# Designing a nanobody against a putative Fis-like DNA-binding protein

Target, a putative Fis-like DNA-binding protein from Pseudomonadota: MNVVPSRPEVSRGSPKSPLREHVAQVVRRYLRDLDGCDVNDLYNMVLHEMEIPLLVEVLNHCEGNQSRAAALLGIHRATLRKKLKEYGLV

Starting nanobody: EVQLQASGGGLVQPGGSLRLSCAASGITSDRVVYSWYRQAPGKQREVVATITPAGTALYQDSVEGRFTISRDMAKNTVYLQMNSLKPEDTAVYFCNALDYAGGIIHYWGQGTQVTVSS

Modelled complex:
């Protein structure tokens, strides 16, 4: 029987490897590698892994226009500026 | 192994121009942001210009309109064209590569001195 449900109805927003699964995989790997190590900044480490590529890709889409990028991201212009400075992008 | 070699610094009078070069080798990733940083005596290191993998340029407010960051993909070299130089631009300039393909990794070049004095 070759009428596999996945053929006729591909759900929008169902990527082969969703972002949530990638985050979980990265976190599991990191926690496994902690074995006996003292690390106290896991939240920011994971946040930076996600935010840096997010900001770079949105800025590219917006051709460097920070006001457009902030609007697209749904955050205030000042918030975007702070994040860009934190990551050494400006 | 990754190496960044910055060059092109020097002594210049106010209003003059300089072009810095940063030759990159050993980088295999296509997800690299290149930046020029500077550090003036007694001050913290700051970003002055950044170029994304797609070629989008970002500038610190104080240099926008005077500095231009660019790259030559064939030579794997990043440039900073500095026009209308001012004494406050005096600093050691460093190039940086931020590789974000599989982690967040910064590579630093050695500095090149830029001195703007009358």
């Amino acid at each position: 029987m070759n009428v596999v449900p996945s053929r006729p109805e591909v759900s929008r927003g169902s990527p082969k490897s969703p972002l949530r699964e990638h985050v979980a995989q990265v976190v599991r790997r990191y926690l496994r590698d902690l074995d006996g190590c003292d690390v106290n900044d896991l939240y920011n480490m994971v946040l930076h892994e996600m935010e840096i590529p997010l900001l770079v890709e949105v800025l590219n889409h917006c051709e460097g226009n920070q006001s457009r990028a902030a609007a697209l991201l749904g955050i205030h212009r000042a918030t975007l500026r702070k994040k860009l400075k934190e990551y050494g992008l400006v | 192994e990754v190496q960044l070699q910055a060059s092109g610094g020097g002594l210049v009078q106010p209003g003059g121009s300089l072009r810095l070069s940063c030759a990159a080798s050993g980088i295999t990733s296509d997800r690299v942001v290149y930046s020029w940083y500077r550090q003036a005596p007694g001050k913290q290191r700051e970003v002055v210009a950044t170029i994304t993998p797609a070629g989008t340029a970002l500038y610190q407010d104080s240099v926008e309109g005077r500095f231009t960051i660019s790259r030559d993909m064939a030579k794997n070299t990043v440039y900073l064209q500095m026009n209308s130089l001012k004494p406050e631009d005096t600093a050691v300039y460093f190039c940086n590569a931020l590789d974000y393909a599989g982690g967040i990794i910064h590579y630093w070049g050695q500095g090149t001195q830029v001195t703007v004095s009358s």

The target site combines hydrophobic helical residues (I52, P53, V56, L59), polar neighbors such as N60, the E63–G64 loop and the G88–V90 tail. Initially, binder CDR2 spans helix, loop and tail, CDR3 lies around target I52, and framework D61 forms a salt bridge with target R81. Numbering is sequential along each chain.

All structures and mutation effects here are computational predictions, not measurements. Each variant is made from and compared with the incumbent, the best design so far.

## 1. S35D/P53L/L58G/G103R

Problem: How does S35D/P53L/L58G/G103R, spanning all three CDRs, fare?

Solution: Predicted binding is greatly reduced, and no reliable pose emerges. Glycine removes the leucine side chain resting against target L59, G64 and V90. The other positions have only marginal contacts beforehand, so lost packing is a plausible but unproven cause.

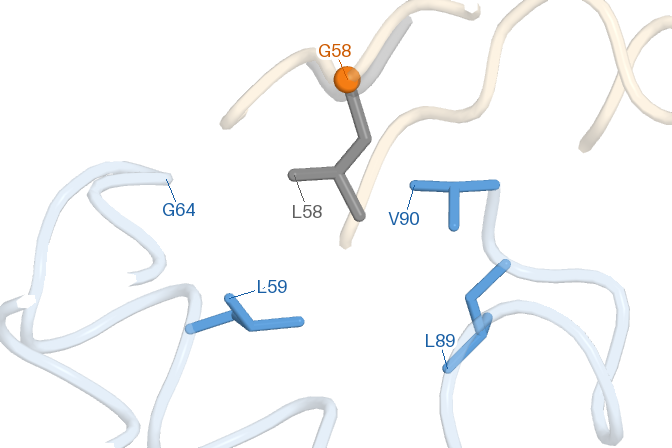
L58G overlaid on the earlier pose near target L59, G64 and V90, with the old side chain gray, the new orange and target residues blue. Only one of the repeated predictions is pictured each time, with dashes for its possible hydrogen bonds; some don't hold up in repeat predictions, and the text doesn't count them.

## 2. P53R/T56E/L58P/I104T

Problem: What does P53R/T56E/L58P/I104T do in CDR2 and CDR3?

Solution: It is predicted to weaken binding sharply, leaving the pose uncertain. Glutamate would bring a like charge toward target E63, while proline at 58 may distort the backbone.

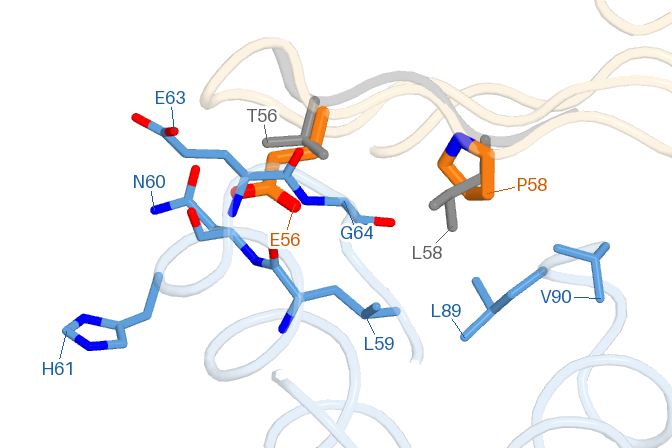
L58P/T56E overlaid on the earlier pose near target L59, N60, E63 and V90.

## 3. T50S/P53L/T56N/L58I

Problem: What follows from T50S/P53L/T56N/L58I, all in CDR2?

Solution: The variant underperforms in silico. Binder S50 preserves threonine's contacts, but N56 loses the hydrogen bond to target N60. Isoleucine at 58 retains target V90 while losing L59 and G64, suggesting that shape matters alongside hydrophobicity.

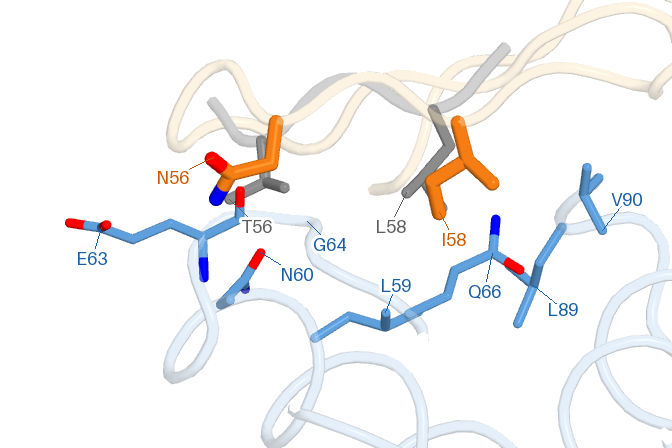
T56N/L58I beside target L59, N60, E63 and V90.

## 4. T50A/T56Y

Problem: How does the CDR2 pair T50A/T56Y compare?

Solution: It is predicted to strengthen binding and becomes the incumbent. Both threonine hydrogen bonds disappear, but alanine still meets target L89, and tyrosine covers target E63 and G64. Binder A54 gains a backbone hydrogen bond to target N60. The broad ring may suit the exposed glycine, though neither mutation is tested alone.

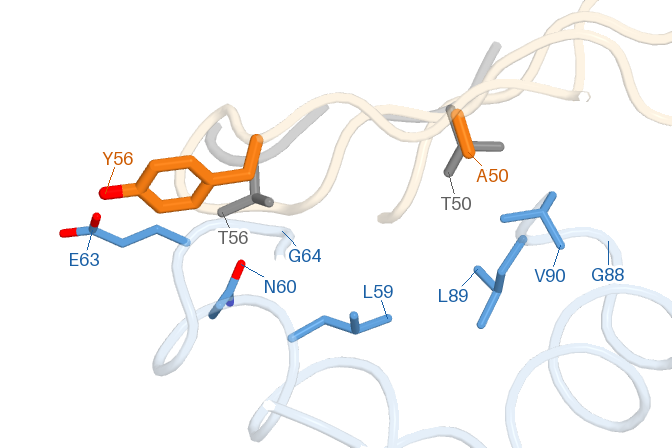
T56Y/T50A with target E63, G64 and L89.

## 5. R31Y/A54K/L58Q/H106R

Problem: What happens with R31Y/A54K/L58Q/H106R, across the three CDRs?

Solution: Predicted binding is improved, and all four mutations carry forward. Binder Q58 keeps leucine's packing against target L59 and V90, while its amide hydrogen-bonds to target Q66 and the G64 backbone. The longer R106 reaches the backbone of target Y87. Contacts at binder 31 and 54 are unchanged, so the new hydrogen bonds offer the likeliest explanation.

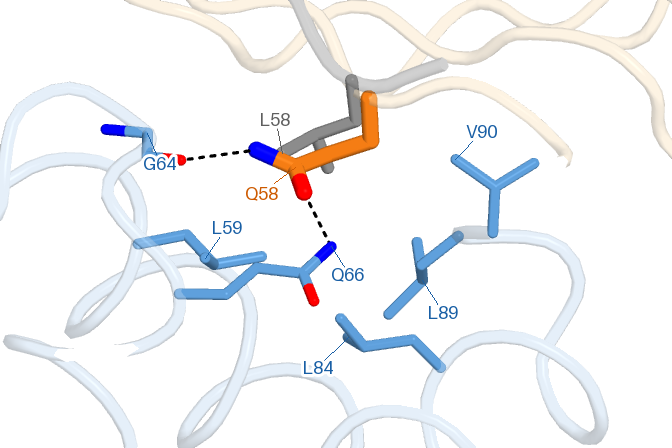
L58Q among target L59, G64, Q66 and V90.

## 6. T52S

Problem: Does removing a CDR2 methyl group through T52S matter?

Solution: Predicted binding is essentially unchanged, and the incumbent stays. Serine's hydroxyl preserves the hydrogen bond to target N60. Binder K54 loses its backbone bond to that residue and Q58 its contact with target L59, without evident cost.

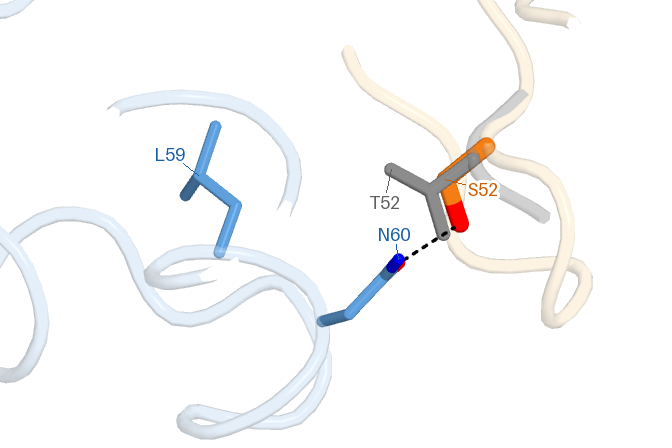
T52S beside target L59 and N60.

## 7. P53F/Y56K/Y59V/R106F

Problem: P53F/Y56K/Y59V/R106F redistributes aromatic rings in CDR2 and CDR3. What results?

Solution: This is expected to be a much weaker binder, with no dependable placement. Lysine replaces the ring lying over target N60, E63 and G64, and phenylalanine cannot reproduce arginine's hydrogen bond to target Y87. Either could contribute.

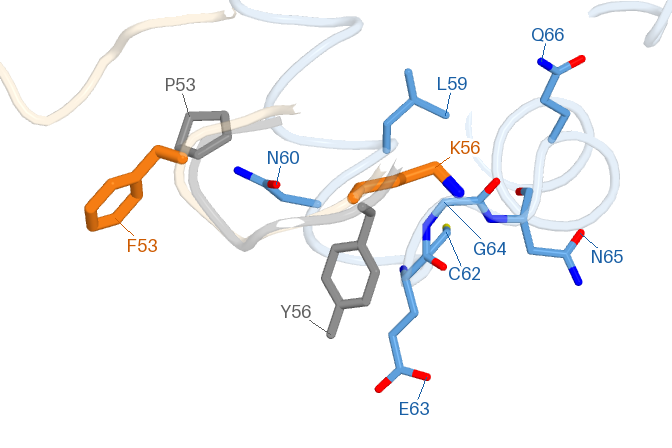
Y56K/P53F overlaid on the earlier pose near target N60, E63 and G64.

## 8. Q58Y

Problem: What is the effect of Q58Y alone in CDR2?

Solution: It is predicted to weaken binding greatly. Tyrosine contacts target L59, G64 and V90, but the hydrogen bonds to G64 and Q66 vanish. Backbone bonds from binder K54 and Y59 to target N60 and R81, respectively, also disappear, suggesting that the bulky ring displaces its neighbors.

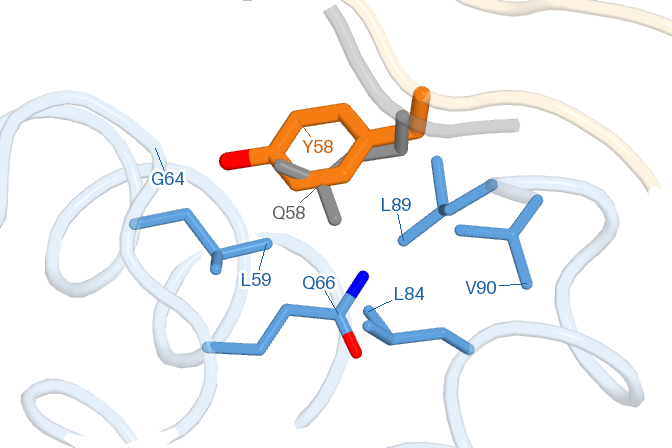
Q58Y among target L59, G64, Q66 and V90.

## 9. Y56S/I104E

Problem: How does Y56S/I104E, in CDR2 and CDR3, perform?

Solution: It underperforms by a wide margin in silico. Serine retains target E63 but no longer covers N60 or G64. Binder E104 gains a hydrogen bond to target H48 but stops packing against the similarly acidic E49. Lost aromatic surface and added charge may both matter.

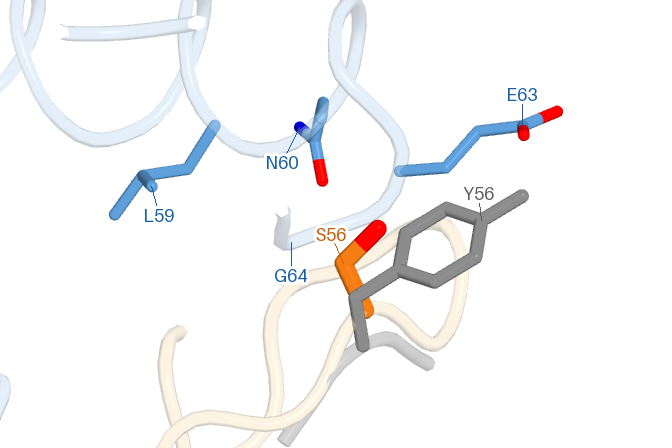
Y56S beside target N60, E63 and G64.

## 10. P53N

Problem: What does P53N do to the binder's CDR2 interface?

Solution: The variant is expected to be a stronger binder and becomes the incumbent. Proline's packing against target V56 gives way to an amide hydrogen bond with target N60. This apparently outweighs losing binder K54's backbone bond to the same residue.

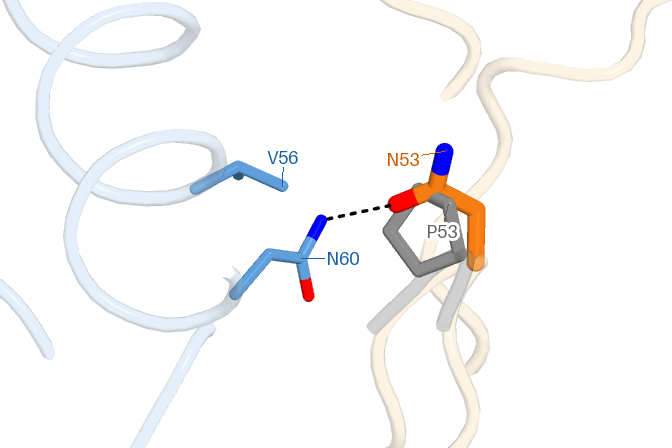
P53N with target V56 and N60.

## 11. T52S

Problem: With binder N53 next door, how does T52S fare?

Solution: Predicted binding again stays about level, so threonine remains. Serine gives up contact with target V56 but keeps the bond to N60, suggesting that the methyl group is dispensable.

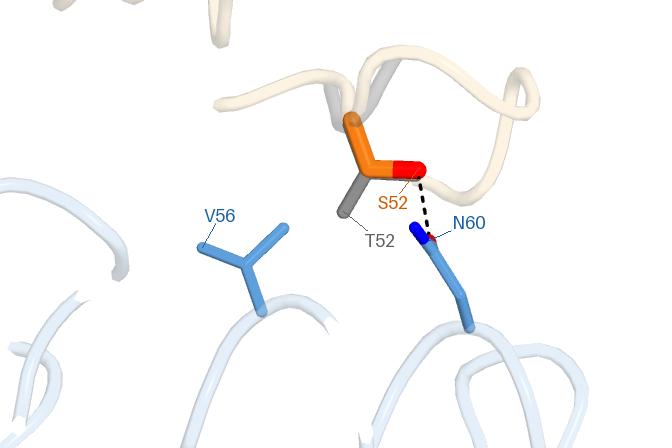
T52S with target V56 and N60.

## 12. A50T/Y56I/Q58N/R106H

Problem: A50T/Y56I/Q58N/R106H includes two returns to starting residues. What is the outcome?

Solution: Predicted binding is reduced. Binder T50 regains its bond to the target L89 backbone, but I56 contacts only target E63, and H106 no longer reaches target Y87. Asparagine at 58, one carbon shorter than glutamine, keeps target Q66 and V90 while losing L59 and G64.

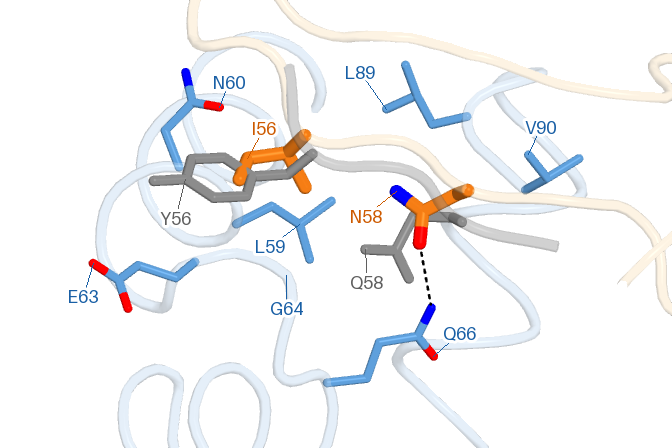
Q58N/Y56I near target L59, E63, G64 and Q66.

## 13. V33I/Q58S/Y59L/I104R

Problem: Where does V33I/Q58S/Y59L/I104R, touching every CDR, stand?

Solution: It is expected to be a weaker binder. Small S58 hydrogen-bonds to target Q66 and the V90 backbone but misses L59 and G64. Binder position 59 loses its backbone bond to target R81, and R104 keeps target I52 but not E49. Binder I33 matches valine's contacts.

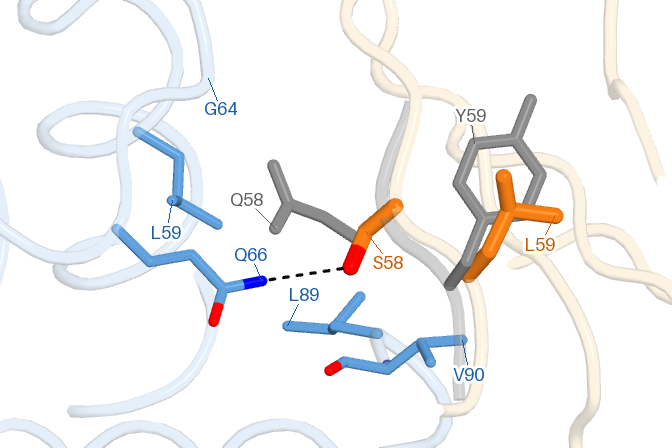
Q58S/Y59L near target L59, G64, Q66 and V90.

## 14. K54G/Y56T/Q58N/R106N

Problem: What comes of shortening CDR2 and CDR3 side chains with K54G/Y56T/Q58N/R106N?

Solution: The mutations are predicted to weaken binding. Glycine only grazes target N60, and threonine retains just target G64. Binder N58 again misses target L59 and G64, while N106 has no lasting contact. Insufficient reach is a plausible shared cause.

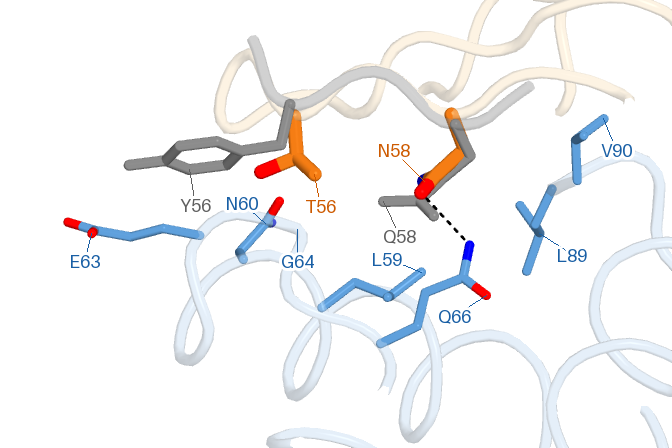
Q58N/Y56T near target N60, E63, G64 and Q66.

## 15. Y31M/T52S/K54E/Y100H

Problem: How does Y31M/T52S/K54E/Y100H, spread over all three CDRs, compare?

Solution: In silico, it underperforms the incumbent. Binder E54 sits near target E57, where like charges may repel. The smaller H100 keeps target V56 but loses packing against target P53 and the hydrogen bond to E57. These effects cannot be separated here.

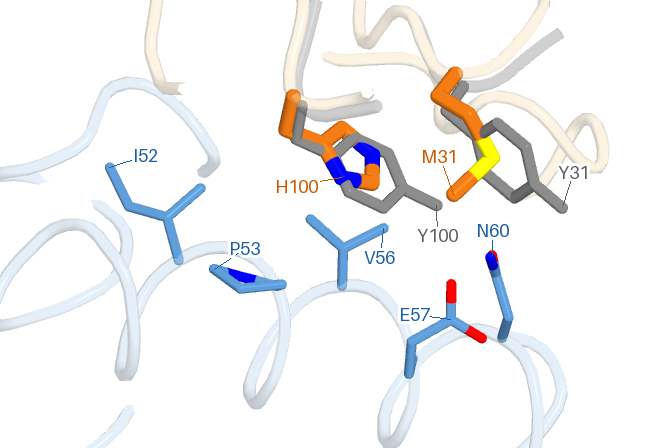
Y100H/Y31M with target I52, P53, V56 and E57.

## 16. T28I

Problem: What does T28I in CDR1 change?

Solution: Predicted binding is about the same, and the incumbent stays. Neither residue makes sustained contact with the target, which probably explains the indifference.

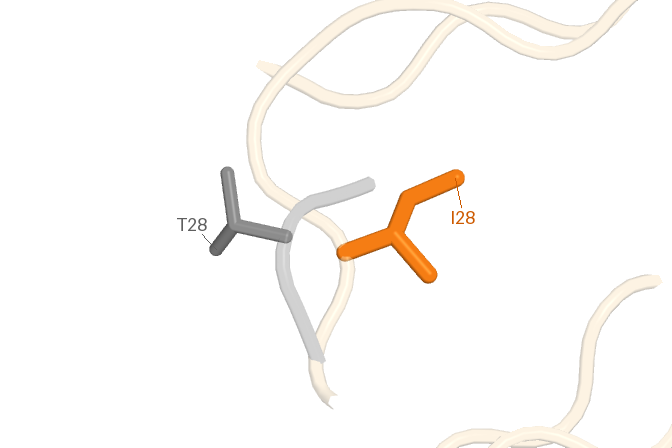
T28I, with no target residue close enough to draw.

## The best design

The last incumbent is variant 10: EVQLQASGGGLVQPGGSLRLSCAASGITSDYVVYSWYRQAPGKQREVVAAITNKGYAQYQDSVEGRFTISRDMAKNTVYLQMNSLKPEDTAVYFCNALDYAGGIIRYWGQGTQVTVSS

It carries R31Y/T50A/P53N/A54K/T56Y/L58Q/H106R, has a confidently modelled interface, and is expected to be a far stronger binder than the start.

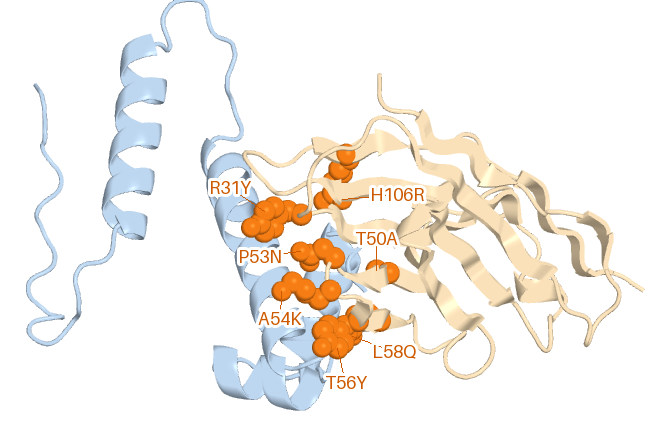
The final complex, with the target pale blue, the binder pale orange and mutated side chains as orange spheres.

## What this target wants

The predictions favor a CDR2 that combines packing with well-placed hydrogen bonds. Glutamine at binder 58 spans target L59 and V90 while bonding to G64 and Q66. Asparagine at 53 and either threonine or serine at 52 engage target N60. Single mutations support these choices.

Combined mutations suggest tyrosine at binder 56 over the target's E63–G64 loop, a long donor such as arginine at 106, and retention of Y100 and I104 along the hydrophobic helix. Binder V33, V47 and A50 supply small nonpolar contacts to the tail, while acidic D61 pairs with target R81.

The predictions argue most directly against tyrosine at binder 58. Less certainly, they disfavor shorter side chains at 56, 58 and 106, and acidic residues facing target E49, E57 or E63.